# Fitting a nanobody to a cofactor biosynthesis protein

How does a binder cover a patch that is partly greasy and partly polar? Burying hydrophobic side chains is generally favorable, but nearby backbone groups and charges need partners to replace the water they lose. That is the problem posed by this target, a bacterial dinitrogenase iron-molybdenum cofactor biosynthesis domain-containing protein.

Target sequence: MRIAIPVQDDVLAAHFGHCPEFALADIDDESHAVTGERRVAAPPHEPGLLPRWLAELGATHIIAGGMGQRALELFASHNIQVVIGAPQAAPQEIVRHFIDGTLATSTNLCDH

Starting nanobody sequence: EVQVVESGGGLVQPGGSLRLSCAASGFTFYYFYLRMGWYRQAPGNQHERVAIISFAGKKDYPDSVKGRFTISRDNAKNTGYLQMNSLKSEDTAVYYCATSAGSAGGKEPEYWGQGTQVTVSS

This is the structural model for those sequences.
């Protein structure tokens, strides 16, 4: 799997649509080991662009603080699974807790 | 309100198979289904954890069921499954689905179903 995390100031960004970059983490589906990690600059803001762009990068999952209902639907249309309510923590910590099922989450911070 | 409902229990002969389903409702799927587990309780015994799966698909089983039971989940349908093969009389119990939504760090089950009976008997 490939997990996308919006990043600002080296932590999960509060708003996935207004972050300077994304972290991409590659996870082996059998061992659940992190096999790679990179940062990619976010494209200019445009409605509906990010789900398509992340799908083209091979993202299978996105972990965010919040997003609107339309963004949720667009991610689903690209077969990208979504986790909402993630804390503003380092992407590596978020990925570890997501894999183990110990990620603390709250309500959707970006209500549509 | 968040609800968890099990189904698929029944009477089966030793060596048989059953597939249990766990449907969660009453919450936005993307917020709350980070970890799902199956637990069982026979009369006079404590609850036994029989399978856990994370949202990422990481699975864990106790030795008593390893190789015979398979947990799976369909995150898009907010549904979990337990495939039980090579059933034995000692597998007779009420089976519960329980989920963690992450508000307690995702480690402790927060929502429990009412259970579904599995009976393995000749």
């Amino acid at each position: 799997m490939r997990i996308a995390i919006p990043v600002q100031d080296d932590v999960l960004a509060a708003h996935f649509g207004h972050c300077p970059e994304f972290a991409l983490a590659d996870i082996d589906d059998e061992s659940h080991a992190v096999t790679g990690e990179r940062r990619v600059a976010a494209p200019p803001h445009e409605p509906g662009l990010l789900p398509r762009w992340l799908a083209e990068l091979g993202a299978t999952h996105i972990i965010a603080g919040g997003m609107g209902q339309r963004a949720l639907e667009l991610f689903a249309s690209h077969n990208i699974q979504v986790v909402i309510g993630a804390p503003q923590a380092a992407p590596q910590e978020i990925v570890r807790h997501f894999i183990d099922g110990t990620l603390a989450t709250s309500t959707n911070l970006c209500d549509h | 309100e968040v609800q968890v409902v099990e189904s698929g229990g029944g009477l089966v002969q030793p060596g048989g198979s059953l597939r249990l389903s766990c449907a969660a409702s009453g919450f936005t799927f993307y917020y709350f289904y980070l970890r799902m587990g199956w637990y069982r309780q026979a009369p006079g015994n404590q609850h036994e954890r029989v399978a856990i799966i994370s949202f990422a698909g990481k699975k864990d089983y106790p030795d008593s069921v390893k190789g015979r039971f398979t947990i799976s989940r369909d995150n898009a349908k907010n549904t979990g499954y337990l495939q039980m093969n090579s059933l034995k009389s000692e597998d007779t119990a009420v089976y519960y689905c329980a989920t963690s939504a992450g508000s307690a760090g995702g480690k402790e089950p927060e929502y429990w179903g009412q259970g579904t009976q599995v009976t393995v008997s000749s």

All structures and outcomes here are computed predictions, unverified by experiment. Numbering runs sequentially along each chain, without an antibody scheme. Mutations are always in the binder, and each variant is built on the running best, initially the starting design.

## 1. Y30E, Y31D

Could you check whether Y30E with Y31D gives the target a stronger partner?

Result: No, a weaker one is predicted. In CDR1, Y30 rests against target L72 and I84, while Y31 only grazes target T105. The variant cannot be placed reliably, perhaps because a carboxylate is costly to bury beside those hydrophobic side chains.

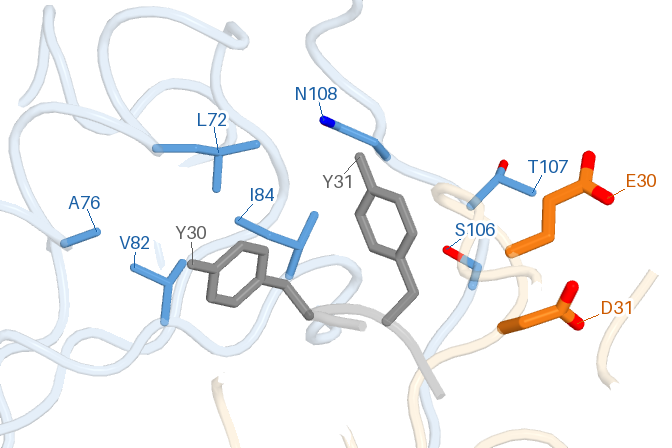
Y30E and Y31D overlaid on the earlier pose near target L72 and I84, with old side chains gray, new ones orange and target residues blue. The close-ups each come from a single predicted structure, whose polar contacts are dashed; some don't hold up in repeat predictions, and the text doesn't count them.

## 2. Y30I, F55W, G105S, P109F

How do Y30I, F55W, G105S and P109F affect binding?

Result: Negatively, by a large predicted margin. Y30I removes the ring beside target L72 and I84, and F55W enlarges the CDR2 ring lying against target H61, Q81 and F98. No dependable complex emerges. The ring changes are the likelier causes, since binder G105 and P109 have little contact to lose.

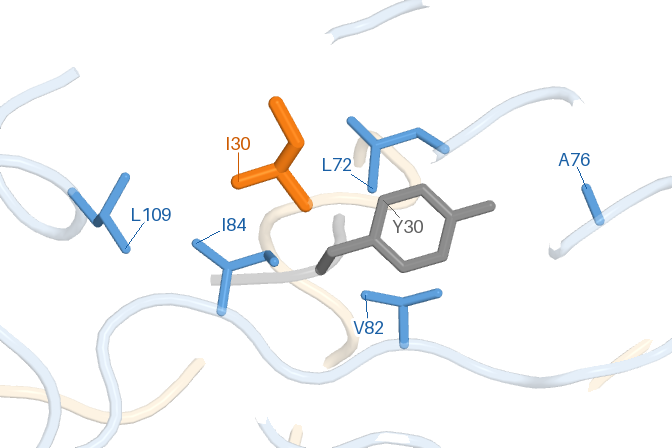
Y30I beside target L72, V82 and I84.

## 3. S103L, G105F

Tell me plainly, do S103L and G105F help or harm binding?

Result: They harm it, in the prediction. Both small CDR3 residues skim a target loop, S103 at target T105 and G105 along target G101 to A104. Bulky replacements may crowd that loop, though the variant's position is too uncertain to tell.

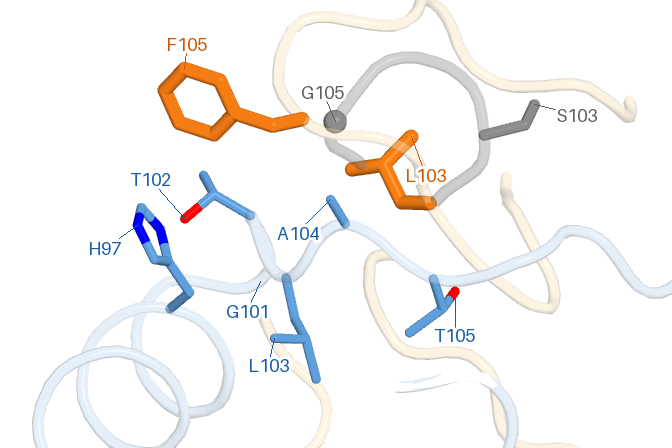
G105F and S103L beside target residues G101 to T105.

## 4. A56V, S103A

I'm tempted to drop A56V with S103A. Would I miss a better binder?

Result: No, drop it; predicted binding declines. Binder A56 nestles among target M1, F98 and I99, where a branched valine may not fit. No clear binding arrangement is available to confirm this, and losing the S103 hydroxyl could also contribute.

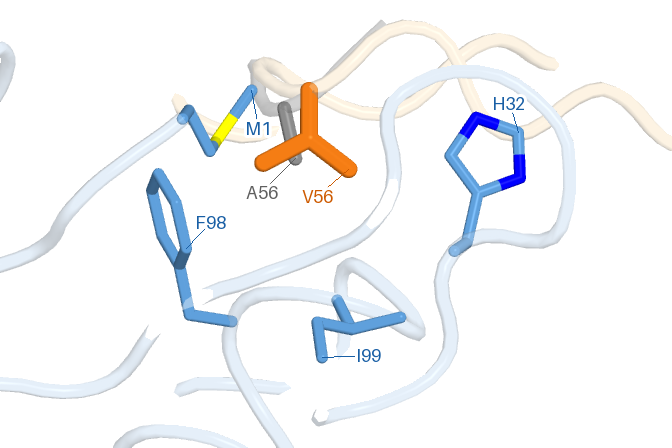
A56V among target M1, H32, F98 and I99.

## 5. Y31H, L34I, F55W, G57S

Do Y31H, L34I, F55W and G57S reduce affinity?

Result: Yes, predicted affinity falls sharply, and the starting design remains the running best. Binder Y31 and G57 are peripheral, but L34 lies against target V83 and L103, and F55 against target H61, Q81 and F98. Altered branching and a larger ring may spoil that fit, although the new contacts are unresolved.

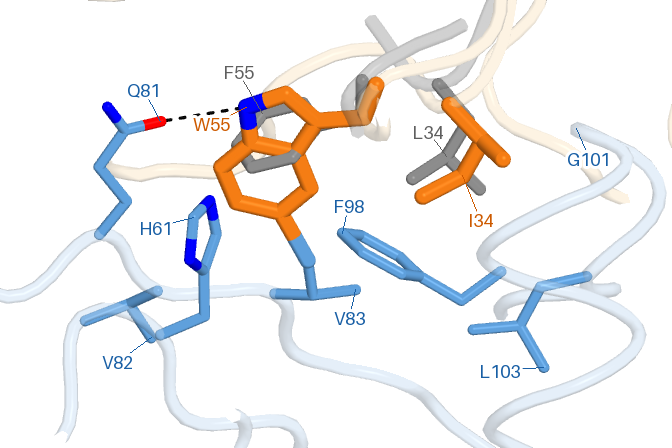
F55W and L34I near target H61, V83, F98 and L103.

## 6. F55L, G57N

Could you check whether F55L with G57N makes a stronger partner than the running best?

Result: Yes, a stronger one is predicted, and both mutations carry forward. L55 keeps the contact with target F98 but gives up target H61 and Q81. Where G57 merely brushes target H32, N57 makes a backbone hydrogen bond to it, and binder R35 now meets target G101. These gains may outweigh the lost packing, but neither mutation is tested alone.

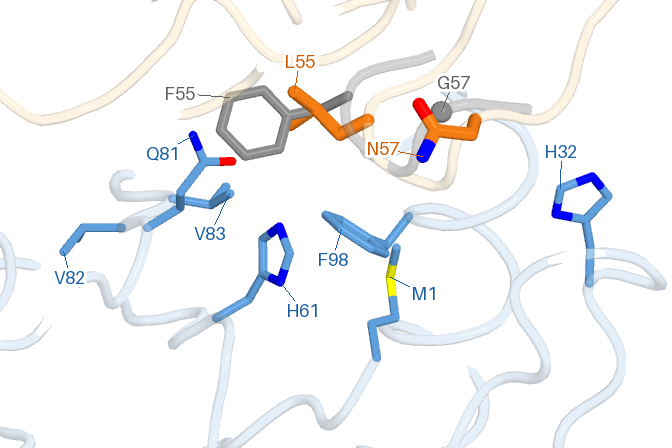
F55L and G57N near target H32, H61, Q81 and F98.

## 7. F32Y, L34P

What is the effect of F32Y with L34P on binding?

Result: Negative, as modelled, so the running best stands. L34 lies against target G101 and L103, whereas P34 finds no lasting contact as the binder shifts. F32 has no steady partner, and Y32 only brushes target V82, I84, T105 and S106, which seems too little to replace the leucine's packing.

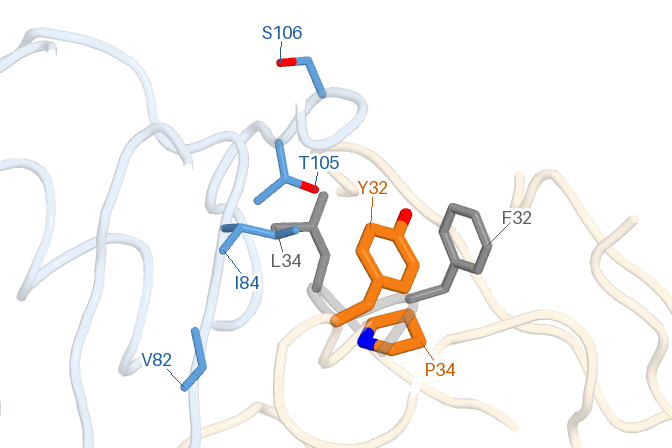
F32Y and L34P near target V82, I84 and T105, with the parent binder overlaid on the variant's pose.

## 8. F32Y, L34P, R35K, L55F

Plainly, do F32Y, L34P, R35K and L55F help or harm binding?

Result: They help greatly, by prediction, and this variant becomes the running best. The binder shifts, and position 32, previously unengaged, sets its tyrosine against target V83 and T105. F55 reaches target V83 as well as F98, the leucine's partner. P34 and K35 both retain target G101, though position 34 loses target L103. Elsewhere, binder Y30 gains a hydrogen bond to the target I84 backbone, and the binder K58 backbone gains one to target H32.

F32Y and L34P fare poorly as a pair in variant 7, so R35K, L55F or both make the difference. Possibly the rings at 32 and 55 cover the hydrophobic target V83 better together.

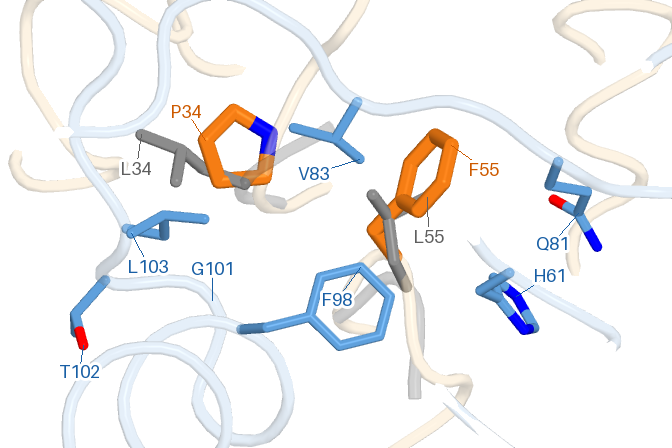
L55F and L34P near target V83, F98 and G101.

## 9. F29T, Y30S, Y32T, P34Y

Would dropping the variant with F29T, Y30S, Y32T and P34Y mean missing a better binder?

Result: No, drop it; computed binding declines steeply, with no settled placement. In the running best, F29, Y30 and Y32 spread across target Q69, L72, V83, I84 and T105. Short polar side chains probably cannot cover that surface, and tyrosine at 34 may crowd target G101.

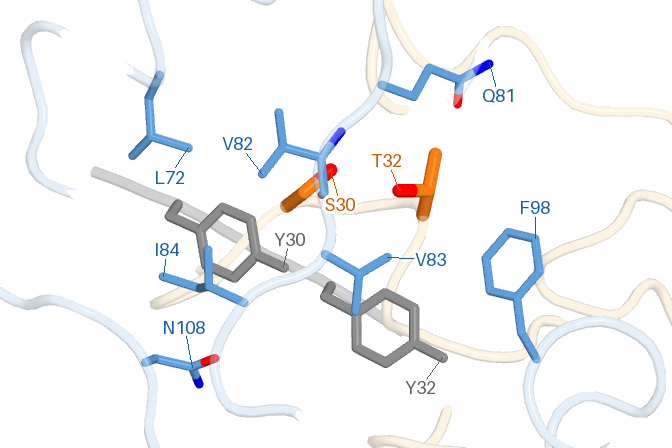
Y30S and Y32T overlaid on the earlier pose near target L72, V83 and I84.

## 10. F29M, Y32V

Does F29M with Y32V reduce affinity?

Result: Yes, modelled affinity drops a long way. F29 leans on target Q69 and L72, and Y32 on target V83 and T105. Both replacements are hydrophobic, yet the variant docks unconvincingly, suggesting that at least one position needs the size or flat shape of its ring.

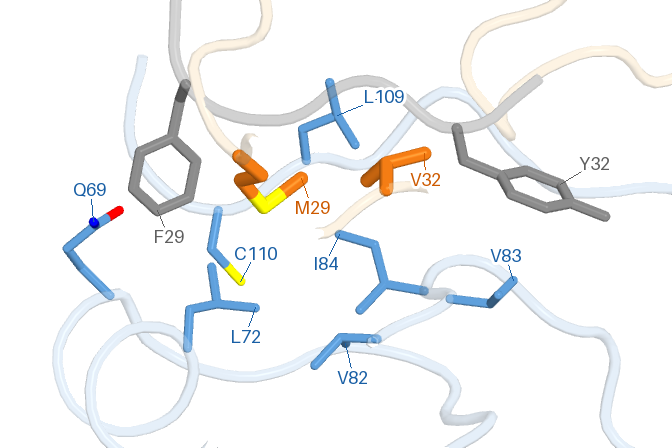
F29M and Y32V near target Q69, L72 and V83.

## 11. F29M, Y32T, P34S, G106H

Could you check whether F29M, Y32T, P34S and G106H give the target a stronger partner?

Result: No, a much weaker one is expected. The rings facing target L72 and V83 are removed again. Near target G101, serine may loosen CDR1, while histidine adds bulk to CDR3. Without a trustworthy complex, these effects cannot be separated.

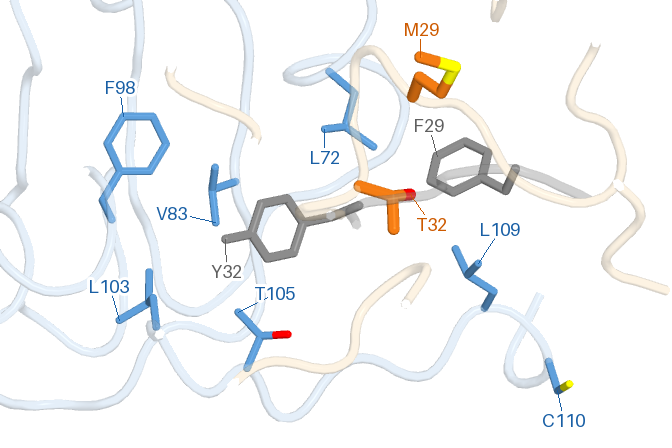
Y32T and F29M near target L72, V83 and T105.

## 12. F29L, Y32F, K58N, G105T

Briefly, what is the effect of F29L, Y32F, K58N and G105T on binding?

Result: Strongly negative, in the prediction, and the new contacts are unknown. Binder K58 lies along target H32 and I99 and forms a salt bridge with target D100, which neutral asparagine cannot preserve. Losing the F29 ring or Y32 hydroxyl, or enlarging G105, may add to the cost.

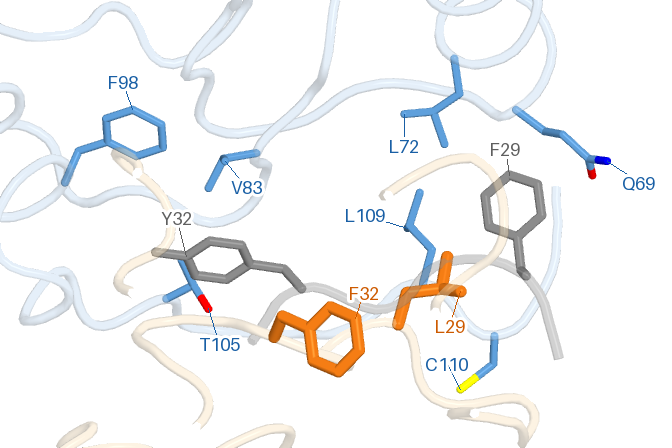
F29L and Y32F overlaid on the earlier pose near target Q69, L72, V83 and T105.

## 13. A56T, S103L

Tell me plainly, does A56T with S103L help or harm binding?

Result: It harms predicted binding badly, leaving no credible fit. A56 tucks its methyl against target M1, F98 and I99 while its backbone hydrogen bonds to target H32. Threonine may be too large or polar there, though leucine at 103 could also disturb the approach to target A104 and T105.

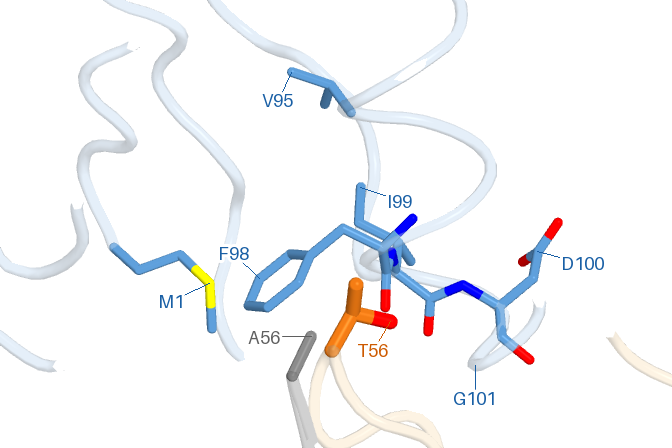
A56T overlaid on the earlier pose among target M1, F98 and I99.

## 14. F29L, P34Q, K58Y, S103A

If I drop the variant with F29L, P34Q, K58Y and S103A, do I miss a better binder?

Result: No, drop it; it is predicted to bind far more weakly. Tyrosine cannot supply the positive charge that K58 offers target D100. The ring against target L72 and the proline against target G101 also go, so the variant's uncertain placement cannot be traced to one mutation.

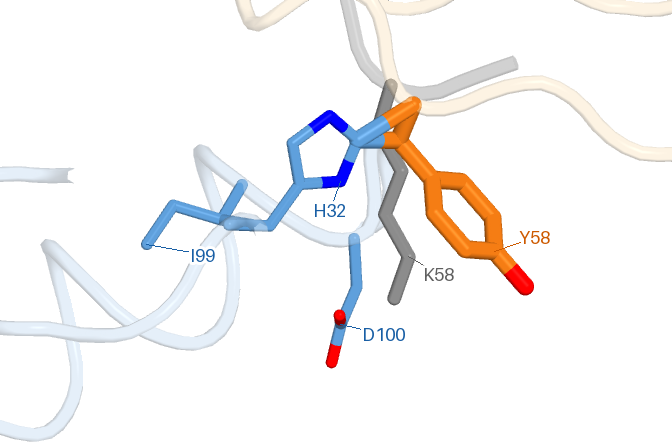
K58Y beside target H32, I99 and D100.

## 15. A56L, N57Y

Do A56L and N57Y reduce affinity?

Result: Yes, computed affinity decreases greatly, and the binder's position becomes unclear. Both original residues hydrogen bond to target H32 through their backbones. Larger side chains, especially leucine pressed against target M1, F98 and I99, may push this CDR2 turn out of reach.

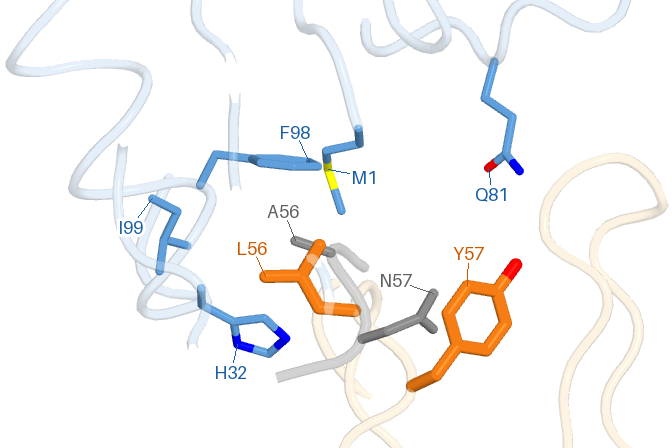
A56L and N57Y near target M1, H32, F98 and I99.

## 16. Y30F, S103D

Could you check whether Y30F with S103D makes a stronger partner than the running best?

Result: No, a far weaker one is predicted, with no reliable orientation. Phenylalanine keeps the ring but lacks the hydroxyl that probably makes Y30's hydrogen bond to the target I84 backbone. S103D also brings a charge near target A104 and T105, so the hydroxyl's role is not isolated.

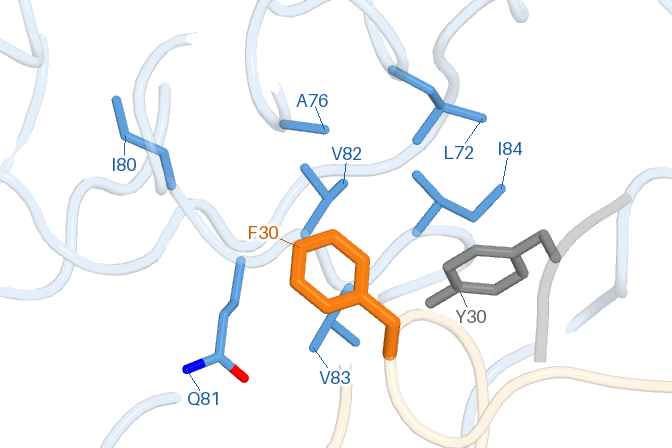
Y30F overlaid on the earlier pose near target L72, V82 and I84.

## 17. T28N, F55A, G102A, S103D

In short, what is the effect of T28N, F55A, G102A and S103D on binding?

Result: Strongly negative, as modelled. A55 keeps target F98 but loses target V83. The backbone hydrogen bonding of G102 to target T105 dwindles to a light touch from A102, and position 28 loses its faint contact with target C110. As the binder shifts, F29 leaves target Q69 and L72, and Y30 loses its hydrogen bond to target I84.

In exchange, D103 meets target L103 and bonds through its backbone to target T105, binder Y33 reaches target Q81, and K35 hydrogen bonds to the target G101 backbone. These gains apparently fall well short of the losses.

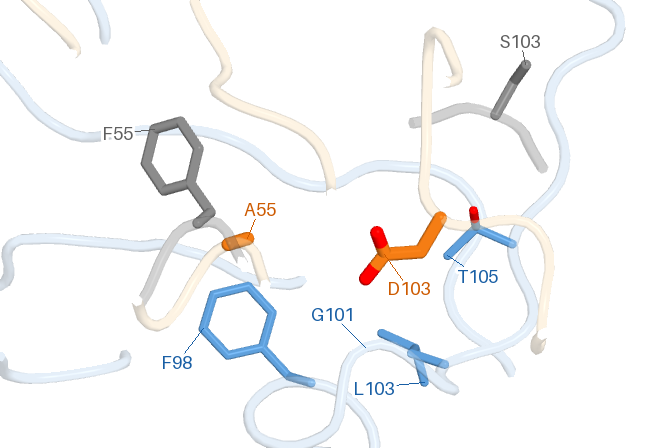
S103D and F55A near target F98, L103 and T105, with the parent binder overlaid on the variant's pose.

## What does this target want from a binder?

The best design overall is variant 8, predicted to bind far better than the start. It carries F32Y, L34P, R35K and G57N, with position 55 back at phenylalanine.

Final sequence: EVQVVESGGGLVQPGGSLRLSCAASGFTFYYYYPKMGWYRQAPGNQHERVAIISFANKKDYPDSVKGRFTISRDNAKNTGYLQMNSLKSEDTAVYYCATSAGSAGGKEPEYWGQGTQVTVSS

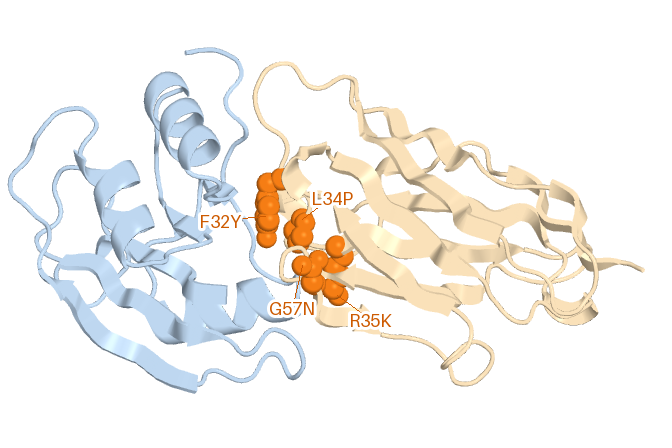
The final complex, with the target pale blue, the binder pale orange and side chains that differ from the start as orange spheres.

The predictions favor aromatic cover for the hydrophobic patch: binder F29 and Y30 around target L72, Y32 on target V83, and F55 spanning target V83 and F98. Proline at 34 suits the design containing K35 and F55, but is not favored in every setting.

They also favor polar partners around that patch. Binder Y30, S54 and G102 hydrogen bond to the target backbone at I84, I99 and T105, respectively, and framework N75 bonds to target Q81. In CDR2, the preferred arrangement is a small alanine at 56, a backbone from 56 to 58 within reach of target H32, and a positive lysine at 58 facing target D100.

The predictions disfavor variants that strip the CDR1 rings, enlarge position 56, neutralize 58, put tryptophan or alanine at 55, or add bulk where CDR3 skims the target. Because every variant combines mutations, these preferences for individual positions remain inferences.